The target is an ABM domain-containing protein from Lacticaseibacillus.

Target sequence: MTNRIQTVFGTQAVLRTLLHNQDQQFLLAPSNHGADYALLDLSGTGKYAMPVSYRPIILTGQVALNEYIHFMHFGLTSDDVAVFEANMAKLIDQRDQYPGVGMMCLMREEGPEVNYMLMTSWLRGSNYFALKTTPAFKPLQAFTNRAASANGYFETGYKVVDPATLN

Starting binder sequence: SEEEEELYRFFEKLRDEFIRRAERILSRSGLSPEEQLEEMAGLQTLFHHRFHRRVARNGLRDFSFQDFLRDILGDELYRRFLRLFQ

Co-folded model of the target and the binder:
Amino acid sequence: MTNRIQTVFGTQAVLRTLLHNQDQQFLLAPSNHGADYALLDLSGTGKYAMPVSYRPIILTGQVALNEYIHFMHFGLTSDDVAVFEANMAKLIDQRDQYPGVGMMCLMREEGPEVNYMLMTSWLRGSNYFALKTTPAFKPLQAFTNRAASANGYFETGYKVVDPATLN
Amino acid sequence: SEEEEELYRFFEKLRDEFIRRAERILSRSGLSPEEQLEEMAGLQTLFHHRFHRRVARNGLRDFSFQDFLRDILGDELYRRFLRLFQ
Repeated sequence: MTNRIQTVFGTQAVLRTLLHNQDQQFLLAPSNHGADYALLDLSGTGKYAMPVSYRPIILTGQVALNEYIHFMHFGLTSDDVAVFEANMAKLIDQRDQYPGVGMMCLMREEGPEVNYMLMTSWLRGSNYFALKTTPAFKPLQAFTNRAASANGYFETGYKVVDPATLN
Repeated sequence: SEEEEELYRFFEKLRDEFIRRAERILSRSGLSPEEQLEEMAGLQTLFHHRFHRRVARNGLRDFSFQDFLRDILGDELYRRFLRLFQ
């Protein structure tokens, strides 16, 4: 398991100049027009000026080109840590039951604050949105609400760019 | 209110720091073009992440970082910033 996951944000043009490891770096196109692209680096060895760095806690599955990726950011308190991680472990243990699922990765943002990121990938965005209508999503929804009432919750969606389609 | 005042001060500090760092990167003669892009990507990453976490803490959604950046930098510096990413 990698010991660090890094993300960098910017325009497509800038981020593609940072792609040097095609197996462990992924260029992510934003779902919202005008939003930033992301570069996701799973290697743990990326050299970036000021990346957002995470320590993976649970990582299962794989990311593939042309898949949908969803980032969920939870700003919690220290009182939430044990319950949150237990509930996310339960959600992730059932990964193979979710249609179209790829990677599921729970990670802790490096730094003094209690900030988590849950990264999930899917064959299609519709697979993720279908999950949101199931009982399996209830614990996750509860923590999005709890984070929103604590230190904040936000989410972003992306599509993994196939480098062969870049000019 | 006190919350609005703190958010305003956060945005002012974010703006001042972004402008200062962006100007330093753009004016530094010792950086190769690739090093400038790496530094600007790093700067954008830091500000993107700090911005979204802060607006999320204040319950704001659908707030565009690019619109915020345009508002705080002004047209001239924003256009120079965008050209660096072309």

All structures and effects on binding here are a model's predictions, not measured results.

True or false: with L37F, the binder no longer binds as well as the incumbent, the best design so far?

Prediction: True, it binds less well. Binder L37, on helix 2, only grazes target V14 and T17. With phenylalanine there, the model cannot place the binder reliably, perhaps because the ring is too bulky beside this target helix.

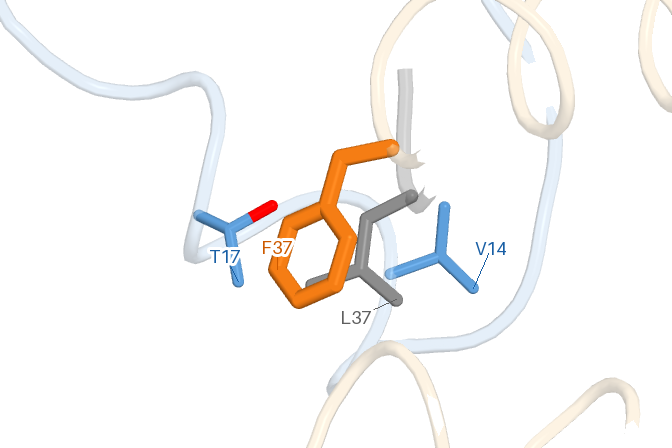
L37F beside target V14 and T17, with the old side chain gray, the new one orange and target residues blue. Throughout, dashed lines are the polar contacts of just the one model drawn; the text counts only contacts that most of the models share.

Q44K: keep or toss, binding-wise?

Prediction: Toss; binding worsens. Binder Q44, on helix 2, rests against target G10, and the lysine variant has no dependable pose. A longer, charged side chain may fit poorly so near the target's backbone.

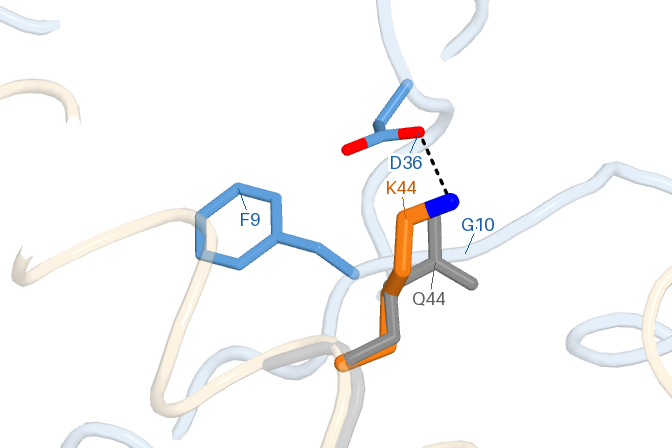
Q44K with target F9, G10 and D36.

Is the G42A+F85Y variant a better binder than the incumbent?

Prediction: No, it is a poorer binder. Binder G42, on helix 2, brushes target A49 and M50, while binder F85, on helix 4, lies against target T11 and V14. The added methyl or hydroxyl could crowd these spots, but the variant's pose is uncertain and neither edit is tested alone.

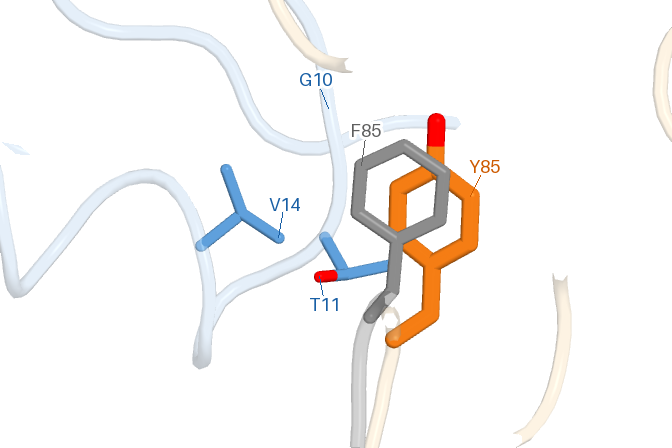
F85Y with target G10, T11 and V14.

Does E38N leave binding intact?

Prediction: Yes, and it improves it. Binder E38, on helix 2, hardly reaches target L18 and A49. Asparagine settles against target L18 and Y48 and hydrogen-bonds to the backbone of target K47 and A49. A shorter, uncharged side chain seems to suit this loop. The variant becomes the incumbent.

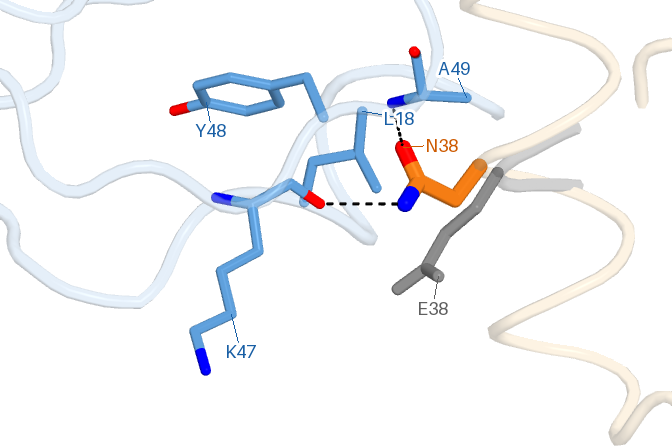
E38N with target L18, K47, Y48 and A49.

Would L37I+F65W disrupt binding to the target?

Prediction: No, it greatly enhances binding, and both edits are carried forward. Binder L37 now contacts target V14 and T17, whereas isoleucine keeps only T17. On binder helix 3, F65 skims target D36, and tryptophan makes no lasting target contact.

Elsewhere, salt bridges form from binder R15 to target D36 and from binder R57 to target E113, although binder N38 leaves target L18 and binder Q66 loses its hydrogen bond to target D36. The gain may come from a reseating that favors these charge pairs, but neither edit can be credited separately.

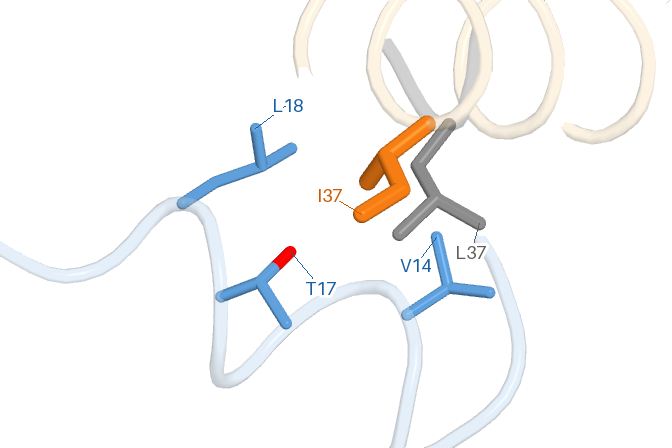
L37I with target V14, T17 and L18.

True or false: R15L+R53L makes the binder weaker?

Prediction: True, it becomes much weaker. Binder R15, on helix 1, pairs with target D36 and hydrogen-bonds to the backbone of target G34; leucine holds neither. Binder R53, on helix 2, pairs with target E109 and lies against N115 and F154, of which leucine retains only F154. Losing both salt bridges is the likely cost, though each edit's share is unknown.

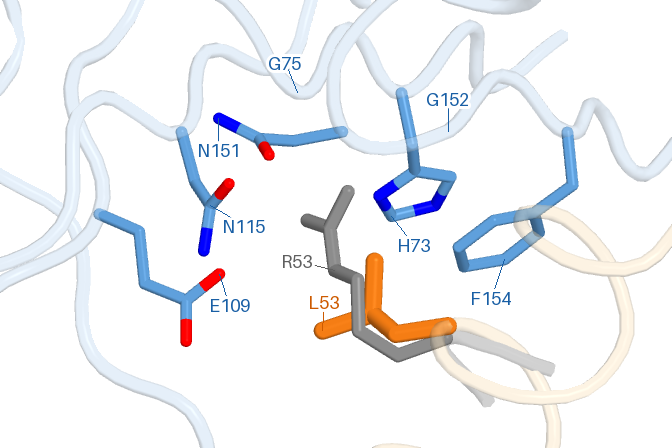
R53L with nearby target residues, including E109, N115 and F154.

True or false: with H48F, the binder falls short of the incumbent?

Prediction: True, it binds less well. Binder H48, on helix 2, touches target F9 and D36 and hydrogen-bonds to the latter. Phenylalanine still touches both and adds target A35, but cannot make that bond. Binder T45 also loses contact with target P51. The aspartate apparently prefers a polar partner here.

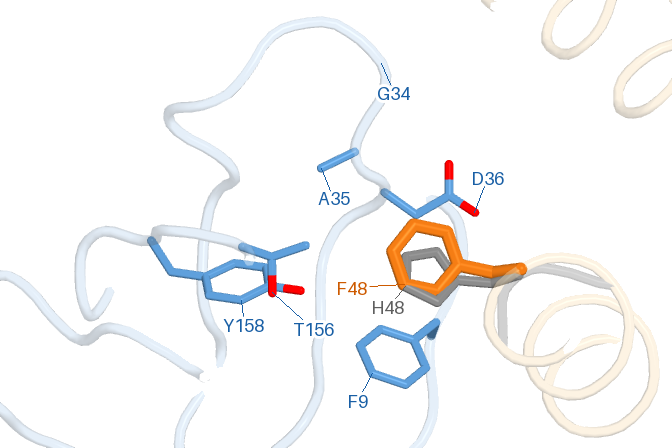
H48F with nearby target residues, including F9, A35 and D36.

I37F: keep or toss?

Prediction: Toss; binding worsens sharply. Binder I37 meets target T17, and phenylalanine adds target V14. Binder Q66 regains its hydrogen bond to target D36 and binder F85 contacts target V14, but binder R15 loses its salt bridge to target D36. The ring may shift the binder away from a more valuable interaction, consistent with the poor fit suggested by L37F.

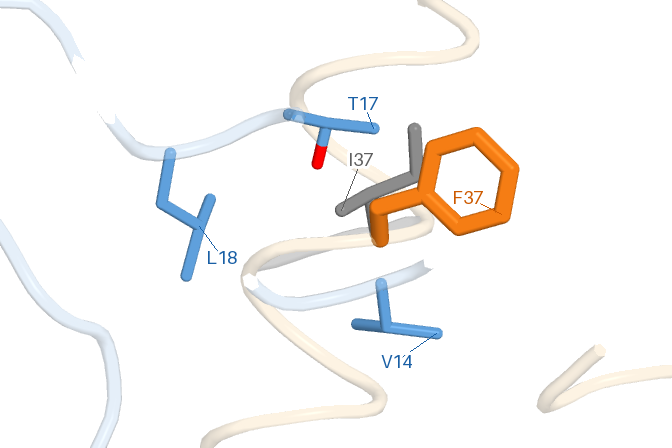
I37F with target V14, T17 and L18.

Does the R57Q variant bind better than the incumbent?

Prediction: No, it binds far more poorly. Binder R57, on helix 2, forms a salt bridge with target E113; neutral glutamine instead hydrogen-bonds to the backbone of target N151. Binder F85 gains contact with target A13 and V14, while binder R15 again loses its bridge to target D36. The positive charge at 57 probably helps seat the whole binder.

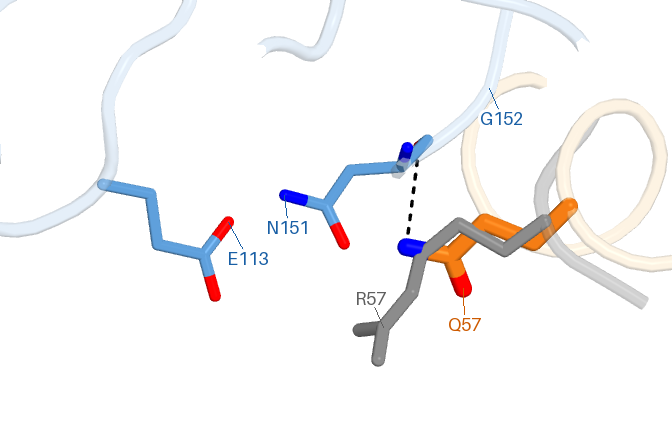
R57Q with target E113, N151 and G152.

Does R53N+A56Y leave binding intact?

Prediction: No, it severely impairs binding. Asparagine at binder position 53 keeps target F154 but gives up N115 and the salt bridge to E109. Binder A56, also on helix 2, fits against target G152 and F154, whereas tyrosine finds no stable contact. Lost charge, excess bulk or both could be responsible.

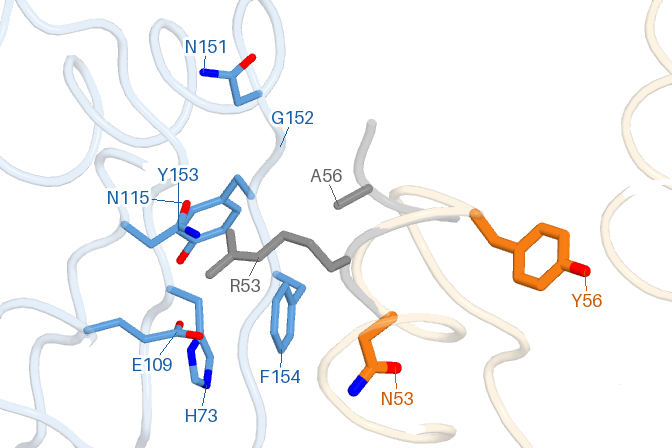
R53N+A56Y with nearby target residues, including E109, N115, G152 and F154.

Would N38V+E39Q disrupt binding?

Prediction: No, it enhances binding, and this variant takes over as the incumbent. Valine at binder position 38 keeps contact with target A49 but gives up Y48 and asparagine's backbone hydrogen bonds. Neighboring binder position 39 only brushes target A49, before and after. On helix 1, binder Y8 now meets target N32, and binder F11 meets target D36. The local contacts do not explain the gain; removing a negative charge or drawing helix 1 closer might contribute.

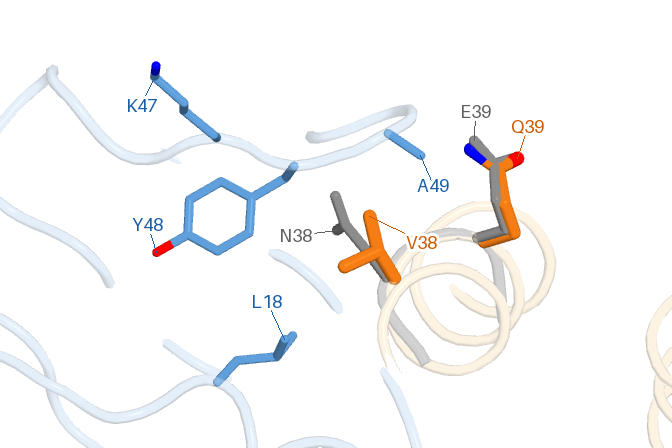
N38V+E39Q with target L18, K47, Y48 and A49.

True or false: V38N+H48F weakens the binder's hold on the target?

Prediction: True, it becomes weaker. Binder N38 recovers target Y48 and the backbone bonds to target K47 and A49. Binder F48 stays against target F9 and D36, without histidine's hydrogen bond. Binder Q44 gains a bond to the backbone of target T11, but binder Y8, F11 and E12 lose their contacts with target N32, D36 and G34, respectively. H48F is unfavorable alone, so this result says little about V38N.

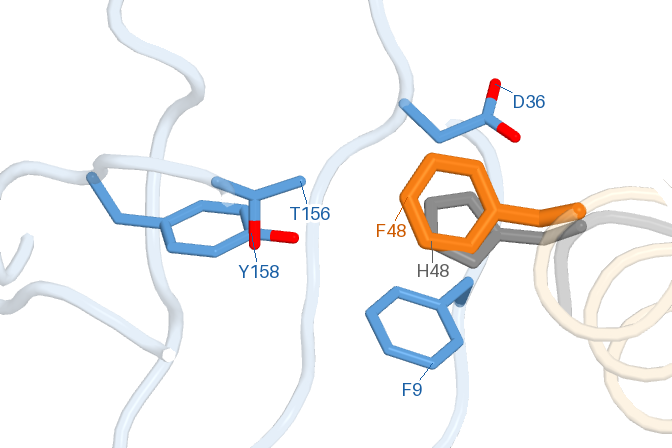
H48F with target F9, D36, T156 and Y158.

True or false: with L46N+H49Y, the binder no longer matches the incumbent?

Prediction: True, it binds much less well, and no trustworthy pose emerges. On helix 2, binder L46 just reaches target M50, while binder H49 contacts target V52 and hydrogen-bonds to target E109. A polar group beside methionine or a larger ring in histidine's place could be unfavorable, but the two cannot be separated.

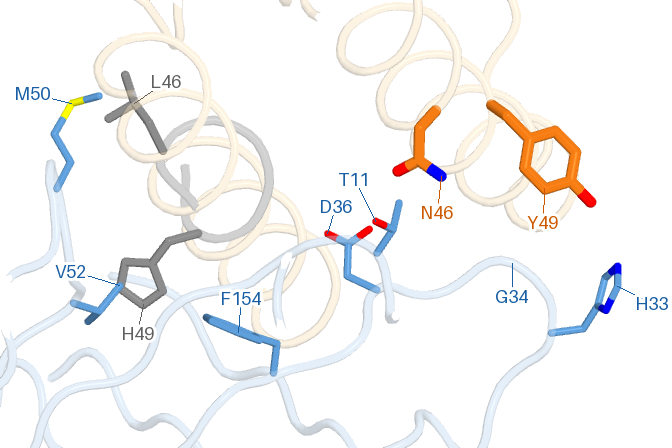
L46N+H49Y laid onto the incumbent's pose, with nearby target residues including M50 and V52.

Q44K on the present incumbent: keep or toss?

Prediction: Toss; binding worsens greatly. Binder Q44 now lies against target F9, G10 and D36, hydrogen-bonding to D36. Lysine keeps G10 and forms a salt bridge with D36, but loses F9, and binder Y8, F11 and E12 again lose their target contacts. As before, lysine seems a poor fit here, even with a charge partner available.

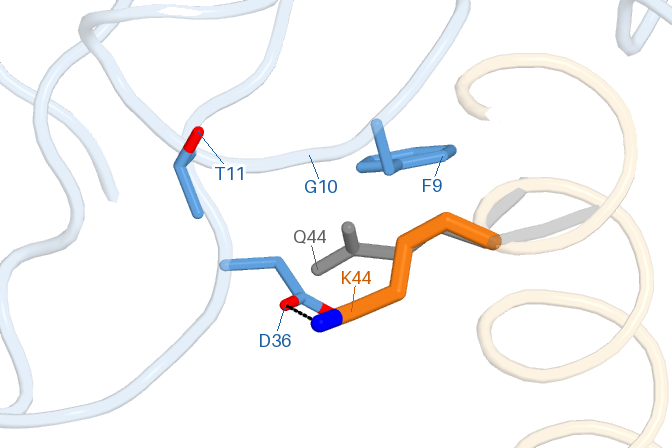
Q44K with target F9, G10, T11 and D36.

Is the E12T variant a better binder than the incumbent?

Prediction: No, they are on par, and the incumbent stays. Binder E12, on helix 1, rests on target G34, which the shorter threonine scarcely reaches. Binder Y8 gains a hydrogen bond to the backbone of target H33, which may offset that loss.

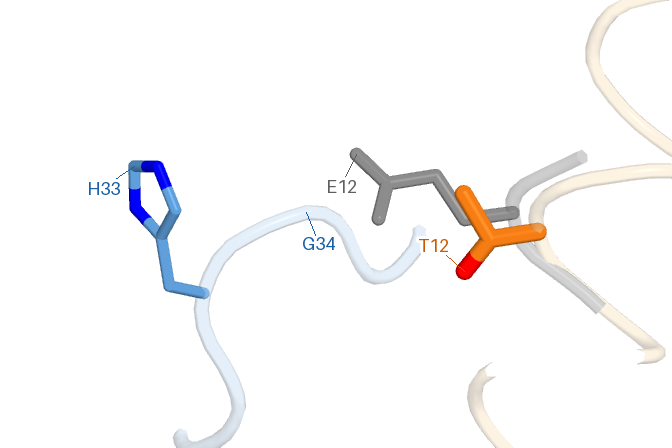
E12T with target H33 and G34.

The best design overall carries L37I+E38V+E39Q+F65W. It is predicted to bind far better than the starting binder, and its modelled interface is confident.

Final binder sequence: SEEEEELYRFFEKLRDEFIRRAERILSRSGLSPEEQIVQMAGLQTLFHHRFHRRVARNGLRDFSWQDFLRDILGDELYRRFLRLFQ

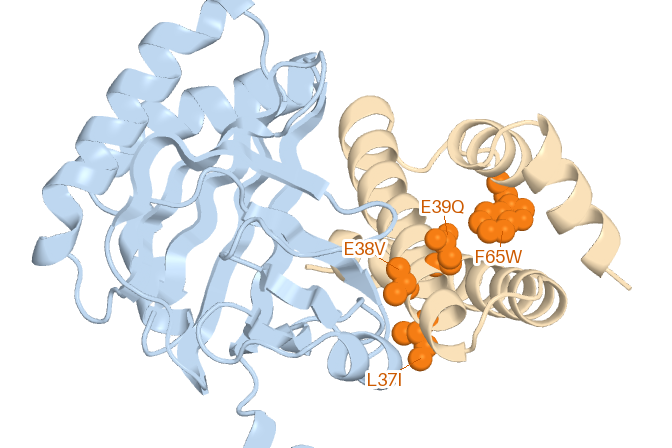
The final complex, with the target pale blue, the binder pale orange and side chains that differ from the start as orange spheres.

The predictions favor a binder that meets the target's acidic residues with arginines: binder R15 for target D36, R53 for E109 and R57 for E113. Only R57 is tested alone. Helix 2 carries most of the interface, with neutral glutamine at 44 and histidine at 48 hydrogen-bonding to target D36, and histidine at 49 to target E109. Binder T45 and H52, never edited, contact target F9 and F154, respectively, and the small binder A56 fits against target G152.

At the edges, the predictions favor an aliphatic side chain at binder position 37 and a compact, uncharged one at 38, while position 12 accepts glutamate or threonine. Valine at 38, glutamine at 39 and tryptophan at 65 help only as parts of tested pairs, so their separate value is unknown. The modelled results argue against phenylalanine at 37 or 48, lysine at 44, and trading the interface arginines for neutral side chains, even when the replacement makes a new contact.